Interviewer: The target is PhnG, a phosphonate C-P lyase system protein from Bacillales, and the binder is a nanobody.

Target sequence: MTEMSKRRLSKILVTSDLSLLKKISGQAETLAEIRVERAPQTSLVMMKAKDSVSTQPFYMGEALVTECTVSISNTFGIGVVIGEQPERAYRMAVIDAAFNVGLPIVKEWEALLITEEARLVERQNMESARVSESRVNFDTMGEFHDQH

Starting design: QVQLVESGGGLVQAGGSLRLSCAASGSVSSLDAMGWYRQAPGKQRELVAAIIRRNIPIYADSVKGRFTISRGNAKNTVYLQMNSLSVEDTAVYYCAAAEEVDFAGLRRSSGYDYWGQGTQVTVSS

The two are predicted to dock like this:
């Protein structure tokens, strides 16, 4: 059985509809004793880039993030998301804690999350196909204008 | 209109314990967030503890391990068990509540719709 990585989970949770997060975090709230360790709070983080010539870092600016920490049985879960998203950060933290502590319910969530991931990939593929189709139409129009 | 009534305050020696209670009256069906704030003389009102949804507690760092918040059996009732009290805990304690959790305002007074009149807790050395 392939276990879902934290990076994969985080990507799904930041892009999913909030209703999915409400559903599965709500199940954890019913099944476990949860504590809020750090309530949702916004902060600024510096975005760094590396200058390829000098190899010295330089700062491109600051990004606003919302961060929340919860615990289940002294096992922490952390939610971090770009922008001012206090509810999403809280619900992500609950879901993360549930995975970290190994609540049995997380096995049922993996199927839901994989289905959502497939939906996101399908949407991305459809958008890419539309962009490719537009480029072909542009090229065809360019060739039409170049007919000699 | 919802009214919050606090009880259980008083004078206690350092190292002692007190239990505060807060009960809501009025026409609300359920209060999704309830908690306690305190204000010492010359200081700003600060969160002590809150409990959101069914039983998810939030504590200020200064009270973790000493205070316990819980919901009572009665609807819209919350308790604050305060152990190992010190003179720094002296303040007026206010019950606060909201019908729906405001995730942006969990630690802010703006996240709560209803407030009690306060009960004095005095810790003597």
């Amino acid at each position: 059985m392939t276990e879902m990585s934290k990076r994969r989970l985080s990507k799904i949770l930041v892009t999913s509809d909030l209703s999915l997060l409400k559903k599965i975090s709500g199940q954890a709230e019913t099944l476990a004793e949860i504590r809020v360790e750090r309530a949702p709070q916004t902060s600024l983080v510096m975005m760094k880039a590396k200058d390829s010539v000098s190899t010295q870092p330089f700062y491109m600016g600051e990004a606003l993030v919302t961060e929340c920490t919860v615990s289940i049985s002294n096992t922490f879960g952390i939610g971090v998301v770009i922008g001012e998203q206090p509810e999403r950060a809280y619900r992500m933290a609950v879901i993360d804690a549930a995975f970290n502590v190994g609540l049995p319910i997380v096995k049922e969530w993996e199927a839901l999350l994989i289905t959502e991931e497939a939906r996101l990939v399908e949407r991305q593929n459809m958008e890419s196909a539309r962009v490719s189709e537009s480029r072909v139409n542009f090229d065809t129009m360019g060739e039409f204008h170049d007919q000699h | 209109q919802v009214q919050l009534v606090e009880s259980g305050g008083g004078l206690v020696q350092a190292g002692g314990s007190l239990r505060l209670s807060c009960a809501a009256s009025g026409s609300v069906s359920s209060l999704d967030a309830m908690g306690w704030y305190r204000q010492a003389p010359g200081k700003q009102r600060e969160l002590v503890a809150a409990i959101i949804r069914r039983n998810i507690p939030i504590y200020a760092d200064s009270v973790k391990g000493r205070f316990t918040i819980s919901r009572g059996n009665a609807k819209n009732t919350v308790y604050l068990q305060m152990n190992s009290l010190s003179v720094e805990d002296t303040a007026v304690y206010y019950c606060a509540a909201a019908e729906e959790v405001d995730f942006a305002g969990l630690r802010r007074s703006s996240g709560y719709d209803y407030w009690g009149q306060g009960t004095q807790v005095t810790v003597s050395s």

How does this design sit on the target?

Designer: All structures and binding changes here are computed predictions, not observations. Numbering runs sequentially along each chain, not by an antibody scheme.

In the binder's CDR2 loop, I56, P57 and I58 lie along the target strand I34 to V36. Binder R53 forms a salt bridge with target E29 but sits near the like-charged target R91. In CDR3, F103 rests against the target's helical P86, E87 and Y90, A104 touches P86, and L106 and R107 meet target A39. Framework K64 pairs with target E37.

Interviewer: Each round alters the running best, beginning with F103Y, on the ring lying against that helix. What happens?

Designer: It is predicted to stabilize the complex and becomes the running best. Tyrosine keeps the packing and adds a hydrogen bond to target R91, so its hydroxyl probably explains the gain.

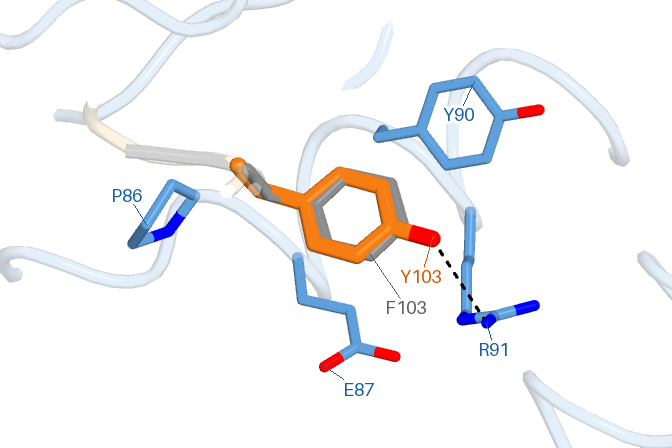
F103Y beside target P86, E87, Y90 and R91, with the old side chain gray, the new one orange and target residues blue. Here and below, any dashes link polar atoms that lie close in one sampled model; the text goes by what most predictions agree on, which may be fewer bonds.

Interviewer: Round two is I56A/I58L. Binder I56 touches target E29 and I34, and I58 touches V36.

Designer: The modelled interaction gets much weaker, and no reliable pose emerges. Shortening I56 may remove hydrophobic packing that this loop depends on.

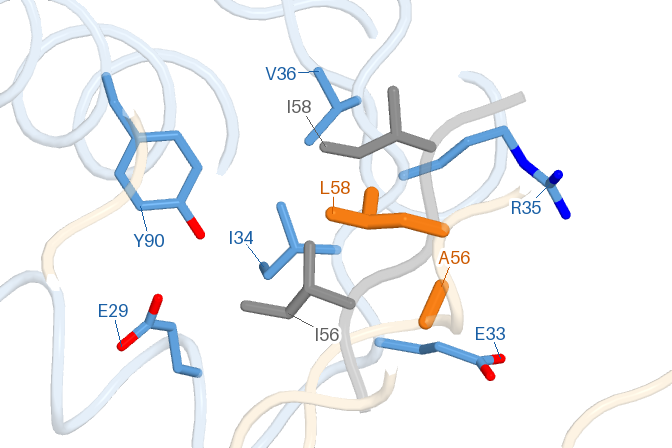
I56A/I58L with target E29, I34, V36 and Y90.

Interviewer: What about P57F/Y103L? The proline rests on target R35 and bonds to the V36 backbone, while the tyrosine holds the helix.

Designer: The pair is predicted to be tolerated, with little net change, so the running best stays. F57 meets target E33 and adds a backbone hydrogen bond to I34, and binder N55 bonds to the E29 and I34 backbones. However, L103 loses target P86 and R91, and binder R53 and L106 lose packing. Gains along the strand may offset those losses.

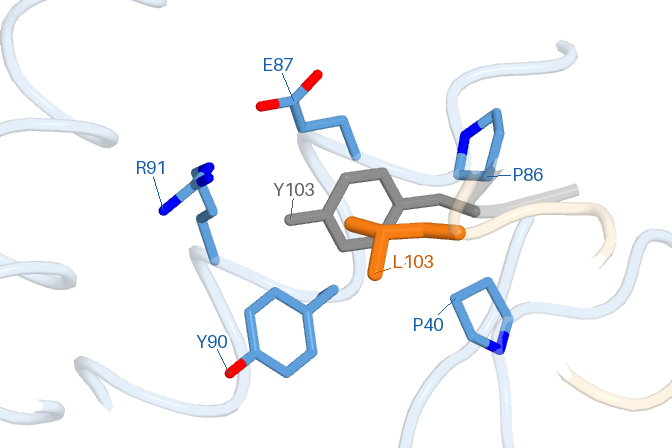
Y103L with target P86, E87, Y90 and R91.

Interviewer: R53I/R54E/P57K changes the salt bridge partner of target E29, an arginine hydrogen-bonded to target T30, and that proline.

Designer: This is predicted to be severely damaging, with no dependable placement. Losing both arginines and bringing a carboxylate near the acidic target E29 could be responsible.

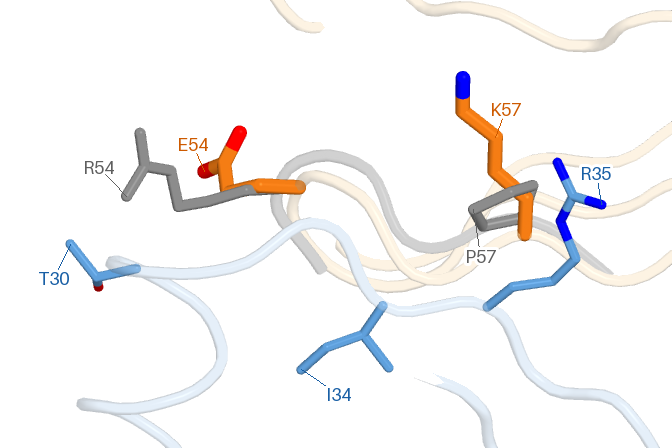
P57K and R54E laid onto the earlier pose, with target T30, I34 and R35.

Interviewer: And I56N/P57W, where the old residues cover target E29 and the strand?

Designer: The variant is predicted to bind far more weakly, and its position is uncertain. Polar asparagine may suit target I34 poorly, or tryptophan may crowd the strand.

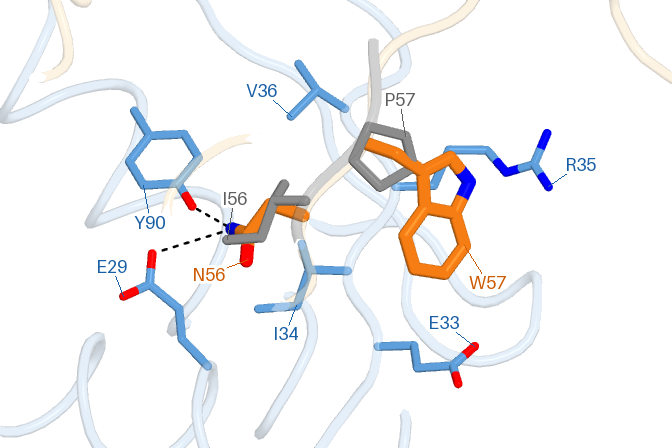
I56N/P57W with target E29, E33, I34, R35 and V36.

Interviewer: Round six is I56V/Y103R/L106T. These positions touch target E29 and I34, the helix around Y90, and A39, respectively.

Designer: They are predicted to destabilize the complex greatly, leaving no trustworthy pose. Arginine might be repelled by target R91, though the other replacements also trim hydrophobic surface.

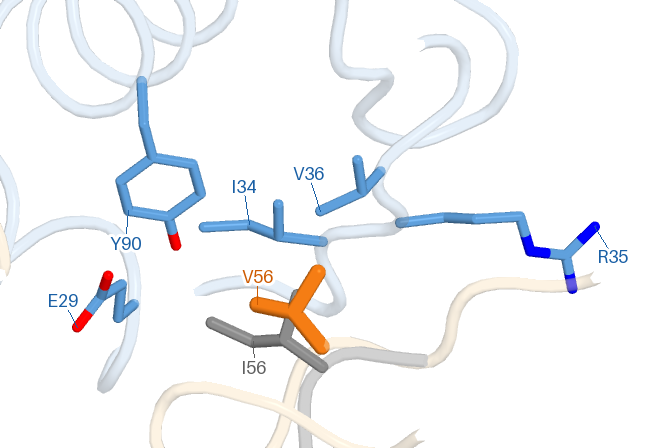
I56V overlaid on the earlier pose, with target E29, I34 and Y90.

Interviewer: How does R54Y/N55L fare? Binder R54 bonds to target T30, while N55 only grazes target I34.

Designer: The modelled interaction becomes far weaker, without a clear binding arrangement. This part of the loop may need its polar side chains, or asparagine's ease in making tight turns.

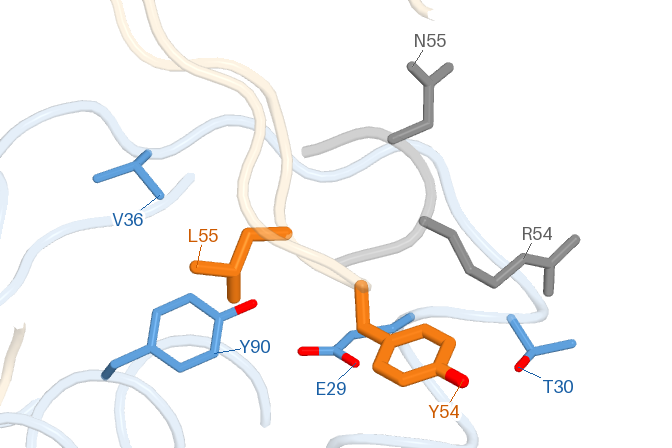
R54Y/N55L on the earlier pose, with target E29 and T30.

Interviewer: Next comes R53E/I56Y/Y103L, at the contacts with target E29, I34 and the Y90 helix.

Designer: Much weaker binding is predicted, and the pose is unresolved. L103 appeared in a tolerated pair, so I suspect glutamate facing target E29, or the bulky ring at 56.

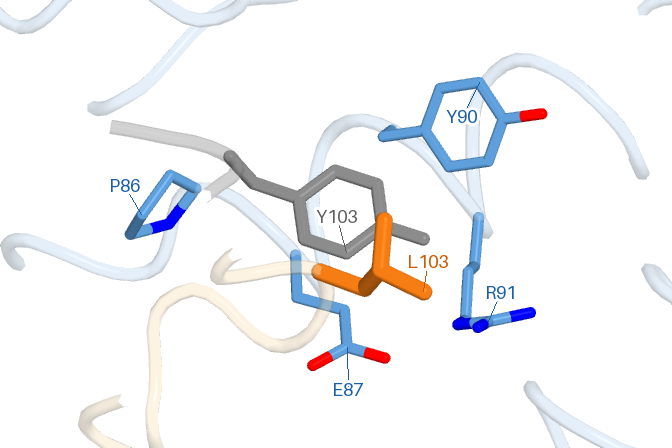
Y103L placed on the earlier pose, with target P86, E87, Y90 and R91.

Interviewer: I56F/Y103M puts a ring at the contact with target E29 and I34, and takes one off the helix.

Designer: That is predicted to be highly damaging, with no credible placement. Both new residues are hydrophobic, which suggests that shape or the tyrosine's hydrogen bond matters too.

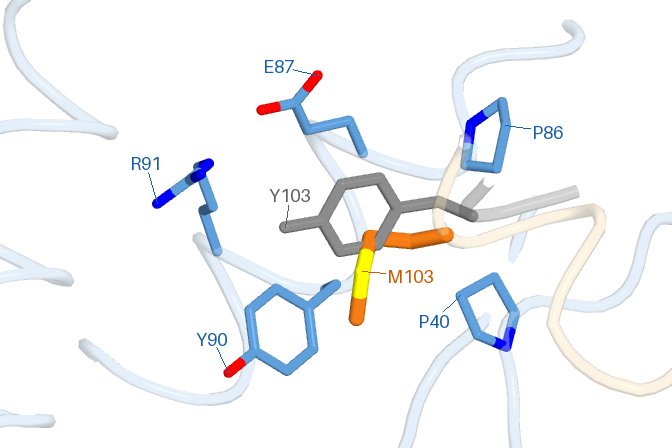
Y103M on the earlier pose, with target P86, E87, Y90 and R91.

Interviewer: Round ten is A98P/E100G/Y103F. Binder A98 and E100 have no steady target contact, while Y103 bonds to target R91.

Designer: The modelled interaction weakens sharply, and no pose is convincing. The starting design docks with F103, so the lost hydroxyl seems insufficient as an explanation. Proline and glycine may disturb the shape of CDR3.

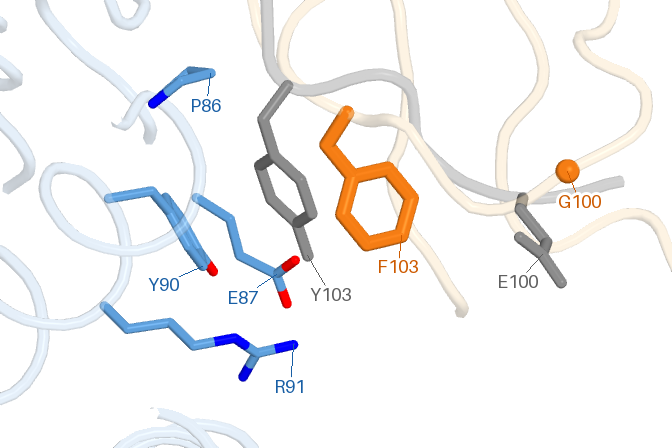
Y103F and E100G laid onto the earlier pose, with target P86, E87, Y90 and R91.

Interviewer: What of R53Y/Y103D/L106F, at residues touching target E29, the Y90 helix and A39?

Designer: It is predicted to destabilize the complex severely, with no reliable contacts to inspect. Among other possible causes, aspartate gives up the ring's packing and puts negative charge by target E87.

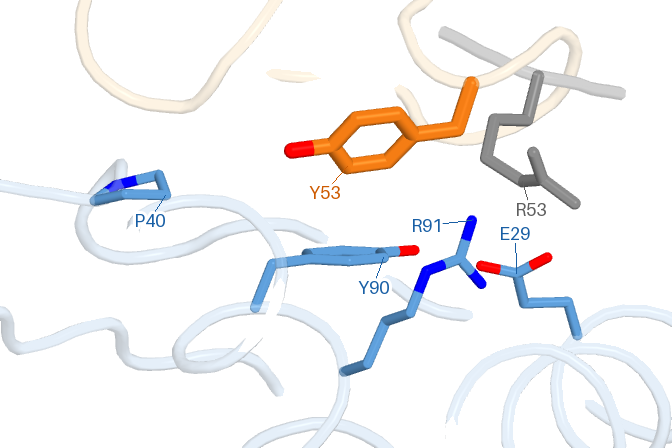
R53Y overlaid on the earlier pose, with target E29, Y90 and R91.

Interviewer: R53E/P57E/Y103H alters the contacts with target E29, R35 and the same helix.

Designer: This variant is predicted to bind much more weakly and has no settled pose. Two added glutamates plausibly conflict with a target surface already carrying E29, E33 and E87.

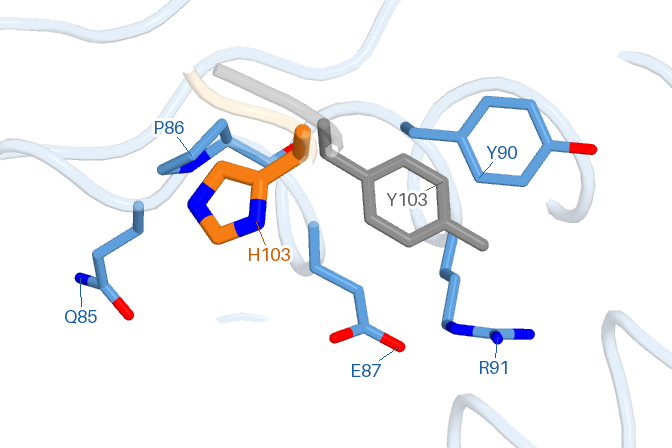
Y103H on the earlier pose, with target P86, E87, Y90 and R91.

Interviewer: Round thirteen is I56A alone, shortening the side chain against target E29 and I34.

Designer: It is predicted to be very damaging, and the binder cannot be placed confidently. This replacement suffices to reproduce round two's loss, suggesting that the present loop relies on isoleucine's packing.

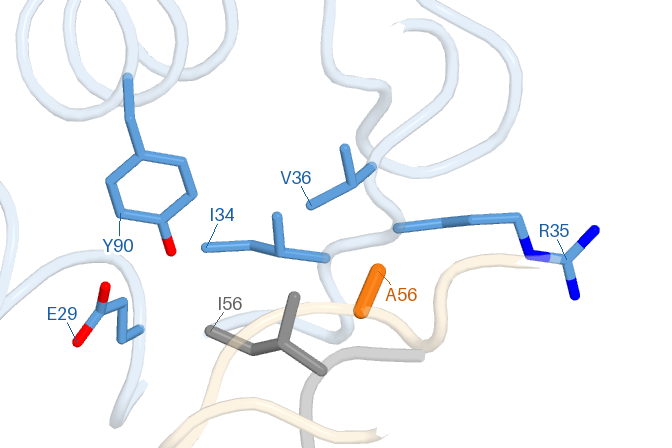
I56A laid onto the earlier pose, with target E29, I34 and Y90.

Interviewer: And R53W/I58L, replacing the partners of target E29 and V36?

Designer: The modelled interaction gets weaker, and the pose shifts. W53 lies against target P86, E87 and Y90, while binder positions 56 to 58 lose packing along the strand. Binder R54 and N55 pick up target E29, but binder D32 approaches the like-charged E87. Tryptophan may be drawing the loop out of place.

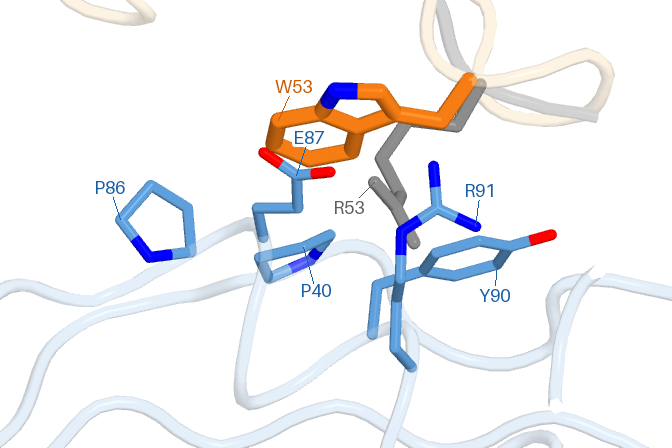
R53W with the old binder laid onto the new pose, beside target P86, E87 and Y90.

Interviewer: What does R54E do alone, at the hydrogen bond to target T30?

Designer: It is predicted to destabilize the complex greatly, with no dependable pose. The lost bond, repulsion from nearby target glutamates, or both could explain it. The running best still carries only F103Y.

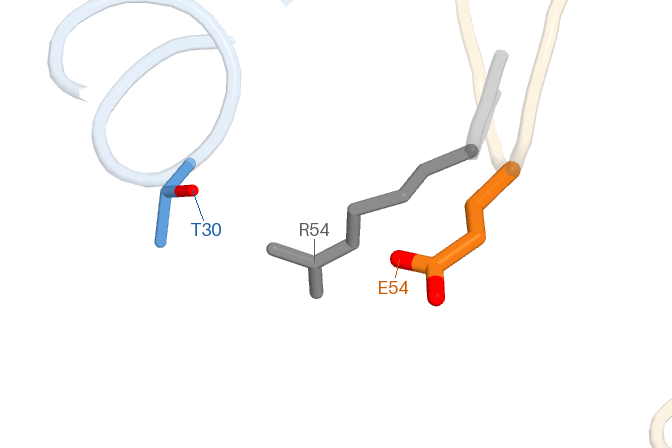
R54E on the earlier pose, with target T30.

Interviewer: Round sixteen is R53N/P57R/D102N. Binder R53 sits by target E29 and R91, P57 meets R35 and V36, and D102 has no steady contact.

Designer: The modelled interaction gets much stronger, and all three replacements enter the running best. R57 forms a salt bridge with target E33 and backbone hydrogen bonds with I34 and V36. Binder N55 bonds to the backbones of target E29 and I34, while neither N53 nor N102 makes steady contact.

Those backbone bonds also appeared in round three. Here they come with Y103 intact, a new charge pair and no R53 near target R91. Any of these may contribute, but no replacement is isolated.

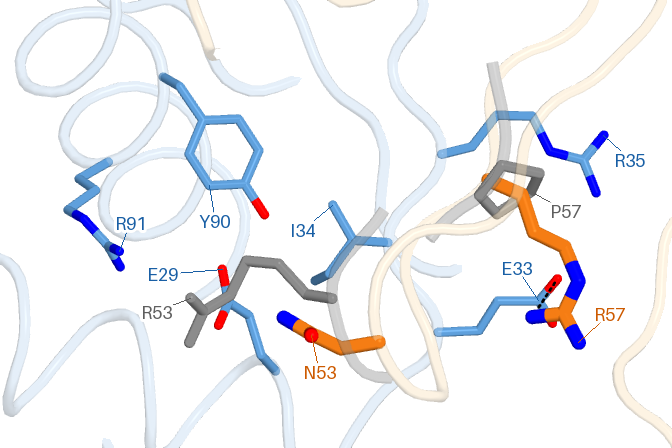
P57R and R53N with target E29, E33, I34, R35 and R91.

Interviewer: Now I56A/I58L is applied to this running best. Binder I56 touches target E29, I34 and Y90, and I58 touches V36.

Designer: The pair is predicted to be advantageous and is carried forward. A56 keeps target I34 and Y90, and L58 keeps V36. Binder I52 now reaches target Y90, and N53 packs against and hydrogen-bonds to E29, although N55 loses its bond to that residue's backbone.

The same pair was predicted to be severely damaging in round two. With the strand now held by more bonds, a smaller residue at 56 may let its neighbours settle closer, though leucine's share is unknown.

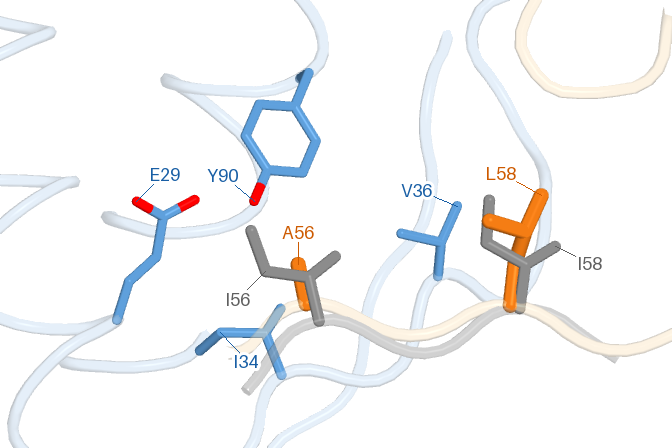
I56A/I58L with target E29, I34, V36 and Y90.

Interviewer: Which design ranks best overall?

Designer: The one carrying R53N/I56A/P57R/I58L/D102N/F103Y. It is predicted to bind far more tightly than the start, with a confidently modelled interface.

Final design: QVQLVESGGGLVQAGGSLRLSCAASGSVSSLDAMGWYRQAPGKQRELVAAIINRNARLYADSVKGRFTISRGNAKNTVYLQMNSLSVEDTAVYYCAAAEEVNYAGLRRSSGYDYWGQGTQVTVSS

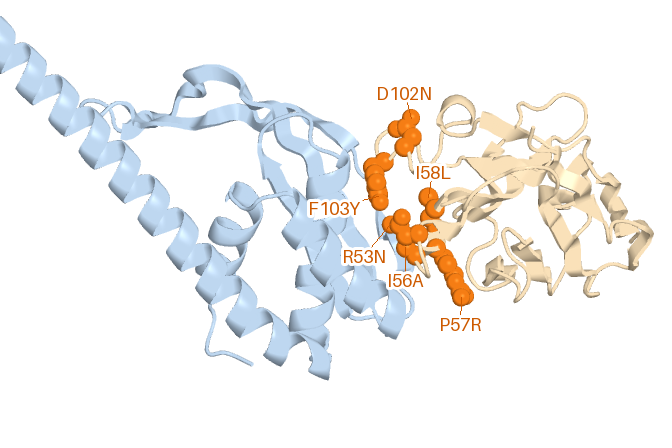
The whole final complex, with the target pale blue, the binder pale orange and side chains that differ from the start as orange spheres.

Interviewer: What does this target want from a binder?

Designer: The predictions favor a CDR2 whose backbone pairs with target I34 and V36 through binder positions 55 and 57. Around that pairing, they favor arginine at 57 for target E33, arginine at 54 for T30, and neutral, polar asparagines at 53 and 55. Compact hydrophobic residues at 52, 56 and 58 cover target Y90, I34 and V36.

In CDR3, they favor tyrosine at 103, lying against target P86, E87 and Y90 and bonding to R91. Binder A104 adds packing at target P86, as L106 and R107 do at A39.

They argue against acidic residues in CDR2, most clearly at 54. Judging only from combined replacements, also avoid rings at 56, charges at 103, and proline and glycine at 98 and 100. Size at 56 depends on context: alanine is favored only in the remodelled loop, alongside N53, R57 and L58.